# A Minibinder at the Surface of PilT

The starting design was a 68-residue minibinder, a short strand followed by three helices, modelled against the Clostridium twitching motility protein PilT. All structures and binding effects described here were computed, and none is an experimental finding.

Target sequence, possibly a single domain: MIHVFCKERGSGKTKALVNLANLKTEEAKGNLVYIDDDTRVMLEVDRNIRFICSQDFKIHNYKDFYGFMCGIISKDYDIEAIFIDGILNDICKSNEDMVLLLSKLEYLVDKFHVNFYININCSEREIPEEIKKICSLAPNY

Starting binder: QNKFIFFYSQEQAIMYMIENENPATFSLKTLKRFLKILKENVDSLSPKARKLAEEAIKEVEKLIKQKQ

Modelled complex:
Amino acid sequence: MIHVFCKERGSGKTKALVNLANLKTEEAKGNLVYIDDDTRVMLEVDRNIRFICSQDFKIHNYKDFYGFMCGIISKDYDIEAIFIDGILNDICKSNEDMVLLLSKLEYLVDKFHVNFYININCSEREIPEEIKKICSLAPNY
Amino acid sequence: QNKFIFFYSQEQAIMYMIENENPATFSLKTLKRFLKILKENVDSLSPKARKLAEEAIKEVEKLIKQKQ
Repeated sequence: MIHVFCKERGSGKTKALVNLANLKTEEAKGNLVYIDDDTRVMLEVDRNIRFICSQDFKIHNYKDFYGFMCGIISKDYDIEAIFIDGILNDICKSNEDMVLLLSKLEYLVDKFHVNFYININCSEREIPEEIKKICSLAPNY
Repeated sequence: QNKFIFFYSQEQAIMYMIENENPATFSLKTLKRFLKILKENVDSLSPKARKLAEEAIKEVEKLIKQKQ
């Protein structure tokens, strides 16, 4: 499954993704990977999670990022989940790019049984229509 | 079809953790992490979500006591 989290700029909502990754370590039967475009949260991420700084790997567009995911997965077929923060808004120039990337990641979910947990920058009230067409919304309380 | 789920609020993320995590399997370290997350967010939740989070807090506190 692909989980997409709306992250407002300057909100500190990166903490939610780190918290989820750290909770998953106890239930995980496979390996966990956390990808961020900087190292600010690296020490907060559990040592059992492989941390990758995407800035080390000249990733310019969503096709490069898909190839990067394929490289990670082909190296380690025991990956259960990949957590992604900080990079997708830089490499997806439009909502169309994001939808195309999510569709490519769906193939990896189906073939390799990898779950994705992804932060994207969006307004809480302005969910892109193209994203709404392919996503379920989480319940409100 | 429903391979994608979108979370646009912190409350939805917290409720996802409550509904999808099994604290009975957690180590003491992870139970303490989860308790901190719940306590830091409980006062910001809607009334229905707050009640569920308060119940989760009680369960996690009980599990922590059992493992100490």

The binder's strand, F4 to F7, made backbone hydrogen bonds to target I2, V4 and C6 on one side and S136 and A138 on the other. Binder helices 1 and 2 and their connecting loop lay against the target helix bearing L20, L23 and E26, while helices 1 and 3 flanked the target's terminal Y141.

Each variant was made from the working design, the best binder up to that point. Substitutions always refer to the binder.

## Around the target's terminal tyrosine

The pair E11D and E19D was evaluated for its effect on binding, and the prediction was unfavorable. In binder helix 1, E19 had hydrogen-bonded to target Y141, which binder E11 only grazed. Aspartate keeps the charge but is a carbon shorter, so that bond may have been out of reach. The variant could not be placed reliably, leaving its contacts unknown.

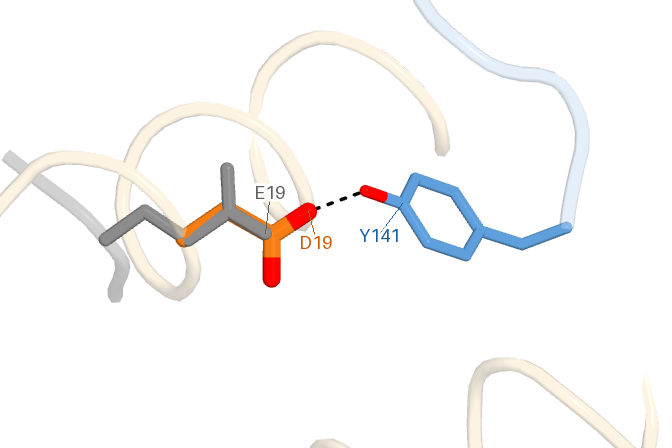
E19D beside target Y141, with the old side chain in gray, the new one in orange and the target in blue. These views use one predicted model apiece and draw its polar contacts as dashes; the text follows the consensus of the predictions, so the two can differ.

Q10W with K48L gave what was predicted to be a far poorer binder than the working design. Binder Q10 in helix 1 had brushed target K13 and A16, and binder K48 in helix 3 had rested against target Y141. No dependable complex emerged, and these modest contacts did not explain so large a loss.

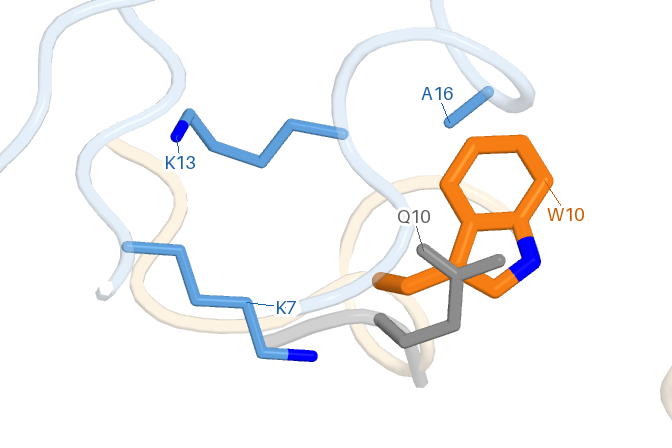
Q10W with target K7, K13 and A16.

Per the model, K3Y, I5V and E19I together probably lowered affinity. Binder K3, just before the strand, had formed salt bridges with target E106 and D110, and binder I5 had touched target M1, H3 and A138. The new arrangement was uncertain, but tyrosine could not keep those salt bridges, nor isoleucine the hydrogen bond to target Y141.

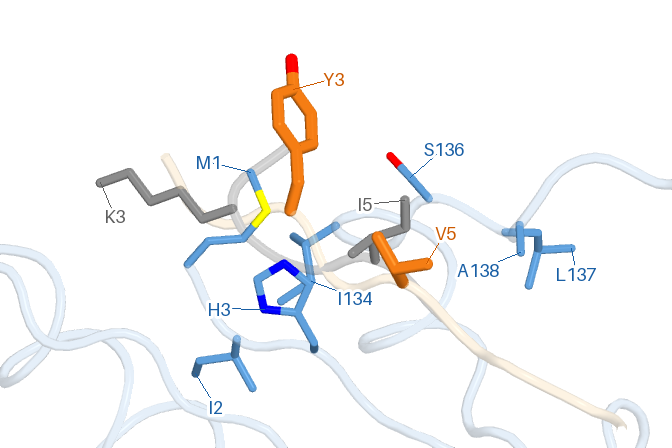
I5V and K3Y with target M1, I2, H3, I134 and A138.

For K3R with S46I, the computed verdict was unfavorable, and the binder's position was unresolved. Arginine retained the charge suited to target E106 and D110, though in a different shape. Isoleucine removed the hydroxyl of binder S46, a loop residue that had bonded to the backbone of target Y141. Either change could have been responsible.

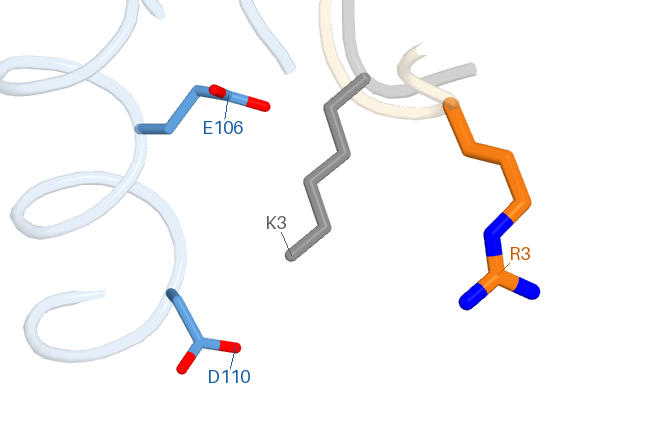
K3R with target E106 and D110.

## The paired strands and the target helix

F7S with F34L likely made a poorer binder, according to the model. Binder F7 had covered target H3, F5 and A138, while binder F34 in helix 2 had met target L23. Both replacements were smaller and may have buried less nonpolar surface, although no trustworthy structure was available to show it.

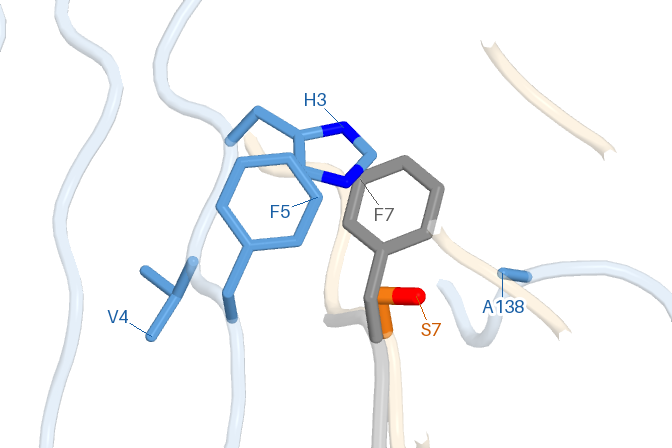
F7S with target H3, V4, F5 and A138.

The model indicated that F6L with F7Y probably boosted affinity by a large margin. Binder L6 kept the strand's backbone bonds and still lay against target V4, I127, C135 and L137, though it no longer reached I120, C122 or I131. Binder Y7 preserved the ring packing and added a hydrogen bond to target H3. Binder Y16, which had bonded to that histidine, turned to target Y117 and K24.

A better-satisfied polar network may explain the gain, as may an easier fit for leucine, since neither substitution was tried alone. This variant became the working design.

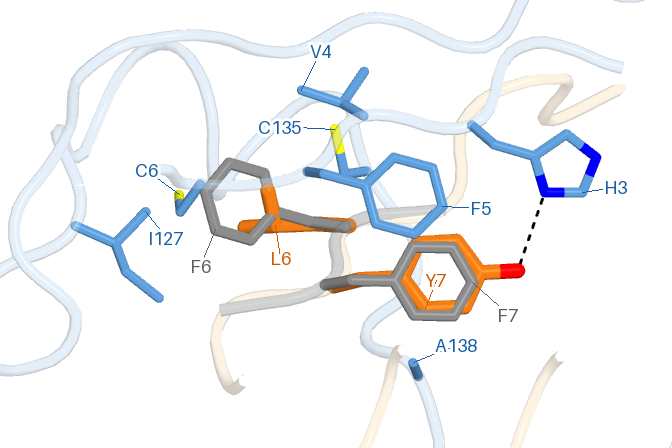
F6L and F7Y with target H3, V4, F5, I127 and C135.

I5S with Y7F was assessed as strongly unfavorable for predicted binding, and no clear binding mode was found. Restoring phenylalanine removed the hydroxyl available to target H3, while serine shortened a side chain that had touched target M1 and A138. Serine also favors strands less than isoleucine does, which may have loosened the pairing.

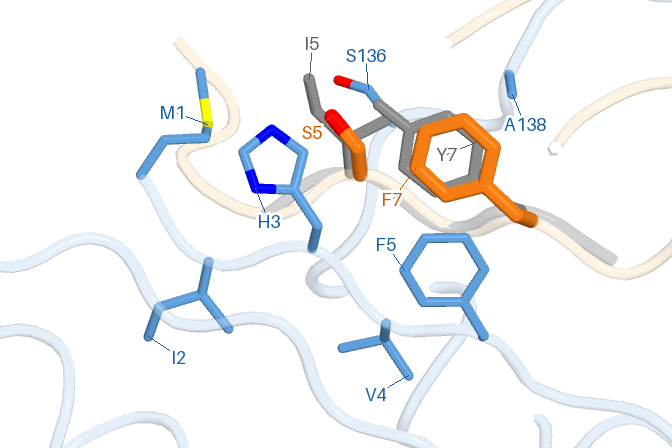
Y7F and I5S with target M1, H3, F5 and A138.

M17G with I37R yielded a binder expected to be much poorer than the working design. Binder M17 had lain against target L20 and L23, and binder I37 against target N19 and L23. The complex was poorly defined. Glycine plausibly left a gap and destabilized helix 1, while arginine in helix 2 brought charge toward a largely nonpolar patch.

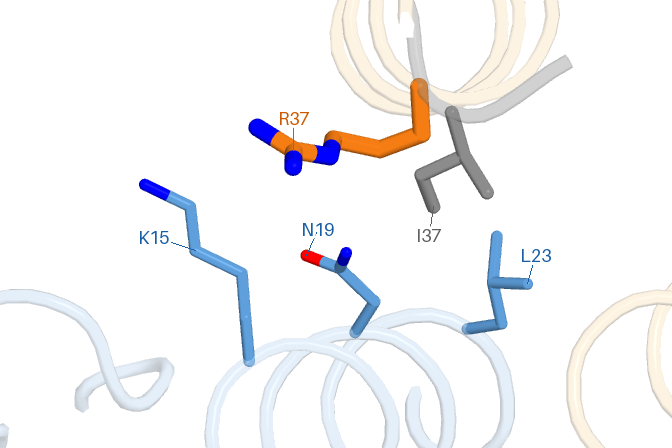
I37R with target K15, N19 and L23.

In the model, M15V with N22D probably reduced affinity. Binder V15 still touched target Y141, and D22 in the connecting loop turned a glancing contact with target E27 into a backbone hydrogen bond. Binder F26 also gained contact with that glutamate, but binder T25 lost its hold on it, and binder Y16 lost its bond to target K24. These losses, perhaps with repulsion between the acidic side chains, may have outweighed the gains.

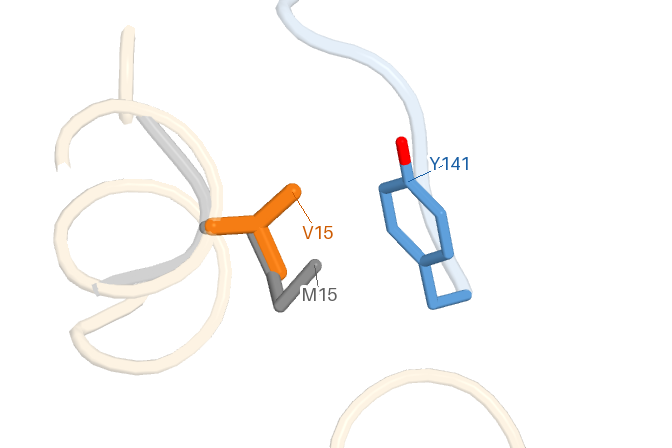
M15V beside target Y141.

The prediction for L6Y, M17E and L52Y together was strongly unfavorable, with no reliable placement. Position 6 had accommodated phenylalanine, so a hydroxyl among target V4, I127 and L137 was a possible liability beyond size alone. Glutamate put a charge where methionine had met target L20 and L23, and tyrosine in helix 3 may have crowded target Y141.

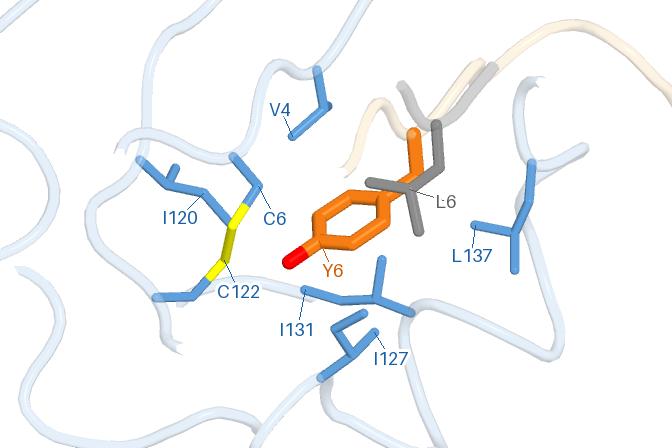
L6Y with target V4, C6, I120, I127 and L137.

## The target's tail and the interface rim

Q10F, Q12V and R33Y produced a variant predicted to bind far more weakly than the working design. Binder Q12 in helix 1 had hydrogen-bonded to target N140 and the backbone of A138, which valine's side chain cannot do. Binder R33 in helix 2 had paired with target D46, whereas position 10 had made only slight contact. Without a settled structure, their contributions remained unclear.

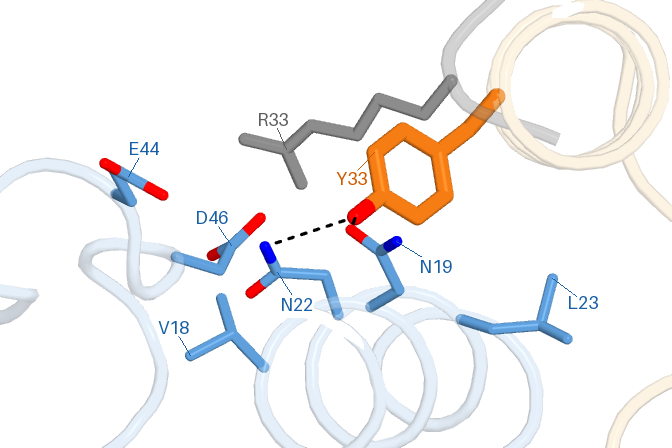
R33Y with target N19, N22, E44 and D46.

By the model's estimate, Q12F, E19I and F34V probably lowered affinity sharply. The substitutions removed the polar groups that had bonded to target A138, N140 and Y141, along with the ring that had met target L23. The variant found no convincing position, suggesting that nonpolar bulk was a poor replacement for hydrogen bonds along the tail.

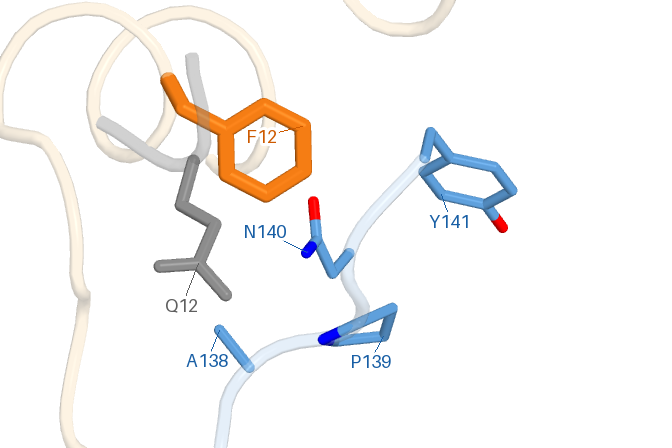
Q12F with target A138, P139, N140 and Y141.

Q12E with E40I was evaluated, and the computed effect on binding was strongly unfavorable. Glutamate resembles glutamine but lacks the amide that can donate a hydrogen bond to the backbone of target A138. Binder E40 had no lasting target contact, which pointed toward position 12. However, the new geometry was uncertain, and E40I could have disturbed helix 2 itself.

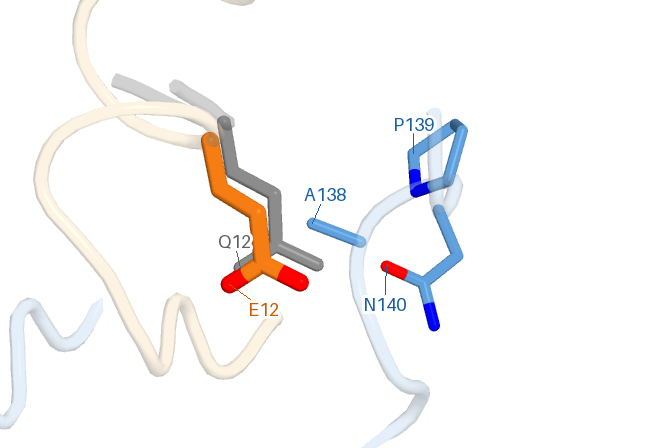
Q12E with target A138, P139 and N140.

L6R with K48I was modelled as a likely poorer binder. The strand slipped out of register: binder R6 made backbone bonds to target I2 and V4 instead of S136 and A138, and binder F4 took over from binder K3 in pairing with target I2. The shift plausibly avoided burying a charge in the nonpolar pocket. Binder I48 packed more closely on target Y141, evidently without compensating.

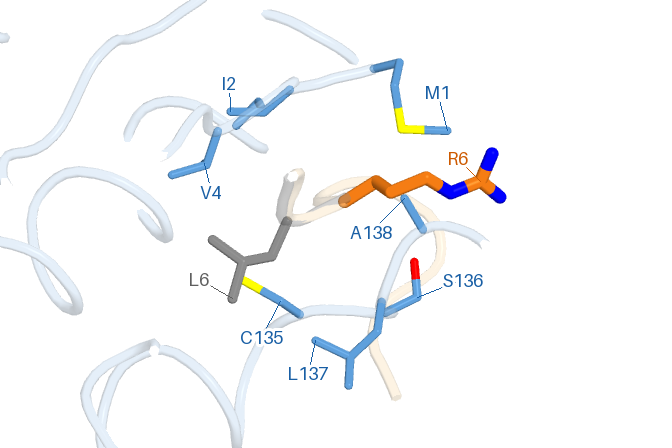
L6R with target I2, V4, S136 and A138.

Per the model, I5E, S27E and A49L probably weakened binding greatly, and no firm arrangement emerged. One glutamate introduced charge beside target M1 and A138. The other replaced a loop serine bonded to target E26, inviting repulsion. Leucine in helix 3 may also have been too large for the space alanine had occupied against target Y141.

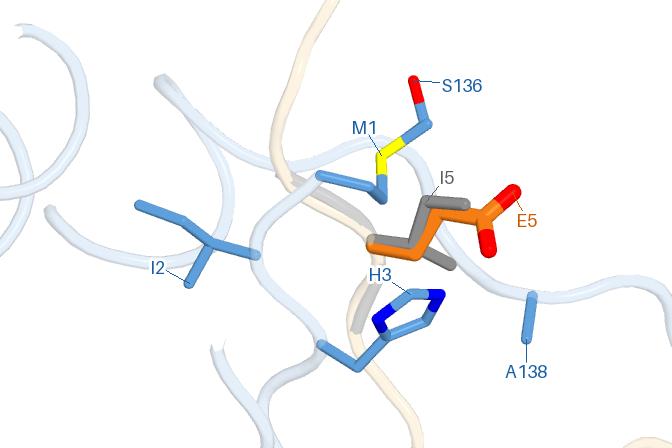
I5E with target M1, I2, H3 and A138.

For S27K with R33N, the predicted effect on binding was neutral, and the working design was retained. Binder K27 kept the backbone bond to target E26 but lost the side-chain bond. Binder N33 gave up the contacts with target N22 and D46, and binder N2 lost its bond to target S136. These interactions seemed dispensable, unless lysine's charge near target E26 offset their loss.

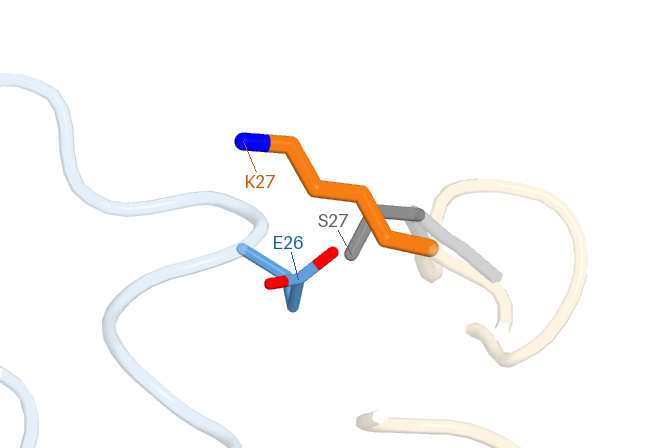
S27K beside target E26.

## The start of the strand and the connecting loop

F4N with E11V gave a binder computed to be far poorer than the working design, with no dependable placement. Binder F4 had occupied a mostly nonpolar patch formed by target I2, L102, E106, I134 and C135, which asparagine would presumably cover poorly. Binder E11 had scarcely reached target Y141, making its replacement the less obvious cause.

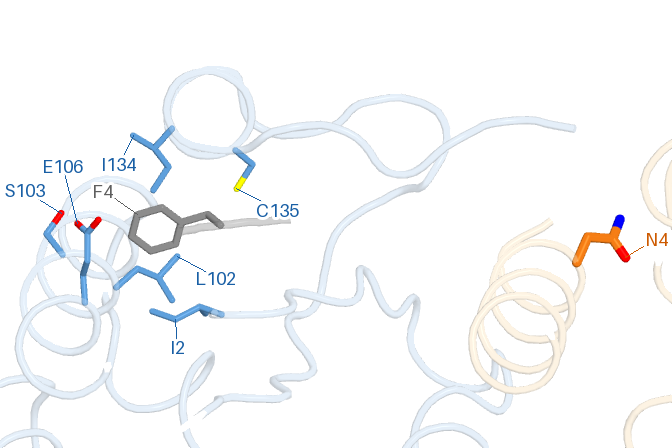
F4N, laid onto the earlier design's pose, with target I2, L102, E106, I134 and C135.

According to the model, K3L with F4A probably raised affinity. Binder L3 settled against target L102, S103, E106 and I134, giving up lysine's salt bridge to target D110 and moving its backbone bond from target I2 to I134. Binder A4 still touched target I2 and paired with target S136, and binder Y8 gained contact with target E124.

Leucine thus covered much of the patch that phenylalanine had vacated, which may explain why the ring could be spared here but not in the F4N variant. Both substitutions entered the working design.

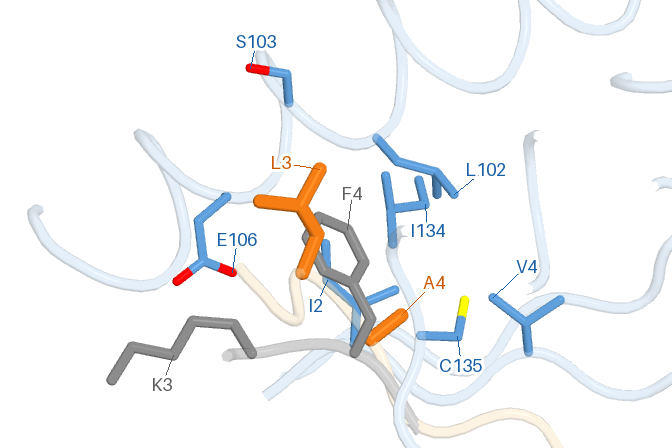
F4A and K3L with target I2, L102, S103, E106 and I134.

I5T, E21F and T25K were evaluated together, and the prediction was favorable. Binder E21 in the connecting loop had formed a salt bridge with target K24 but sat near the like-charged target E27. Phenylalanine removed that conflict and spread across target L20, L23, K24 and E27. Binder T5, branched like isoleucine and suited to a strand, lost contact with target M1 but kept its backbone bonds and its packing against target A138.

Binder K25 only grazed target E26. The hydrogen bonds from binder positions 22 and 25 to target E27 disappeared, as did the salt bridge from binder R33 to target D46. The broader packing plausibly outweighed these losses, though no substitution was isolated. All three were carried forward.

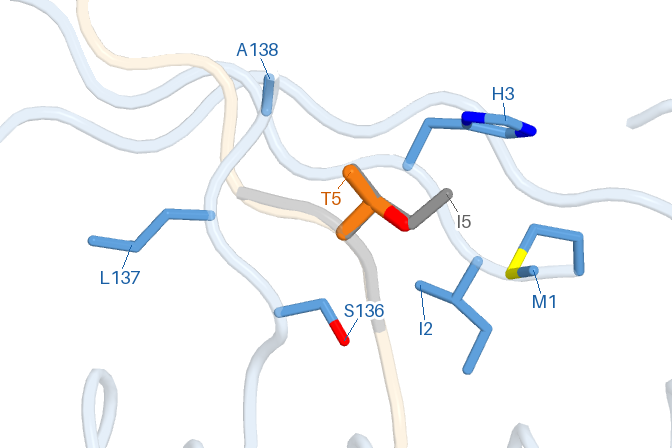
I5T with target M1, I2, H3 and A138.

## The interface as a whole

The best design overall carried K3L, F4A, I5T, F6L, F7Y, E21F and T25K. It was predicted to bind far better than the starting design, and its interface was modelled with confidence.

Final binder: QNLATLYYSQEQAIMYMIENFNPAKFSLKTLKRFLKILKENVDSLSPKARKLAEEAIKEVEKLIKQKQ

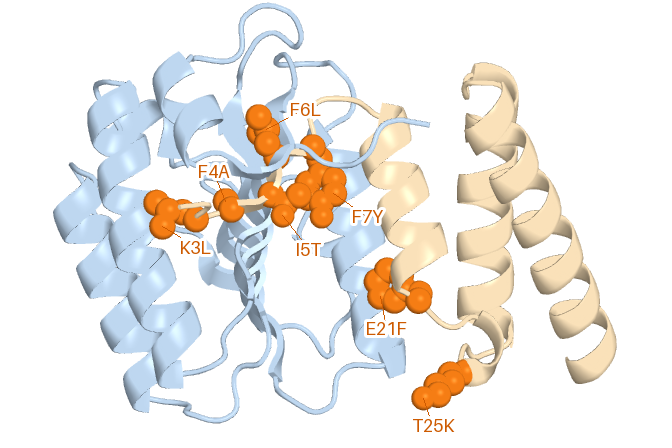
The final complex, with the target in pale blue, the binder in pale orange and side chains that differ from the start as orange spheres.

The predictions favored a binder whose positions 4 to 7 paired with target strands on both sides. The preferred segment had leucine at 3 with alanine at 4 to cover the patch around target L102 and I134, a strand-forming residue such as threonine at 5, leucine at 6 for the nonpolar pocket, and tyrosine at 7 to pack against and bond to target H3.

Against the target helix, they favored nonpolar side chains at binder positions 17, 21, 34 and 37, with binder Y16 bonding to target Y117. Along the target's tail, they favored hydrogen bonds from binder Q12, E19 and S46, with binder M15, A49 and L52 around the terminal ring. Salt bridges at the rim appeared expendable.

Because substitutions were always tested in groups, these preferences remained inferences. The predictions argued against placing charge or a hydroxyl at binder position 6, leaving the patch near target L102 uncovered, putting serine or glutamate at 5, replacing the amide at 12, and stripping nonpolar cover from target L20 and L23.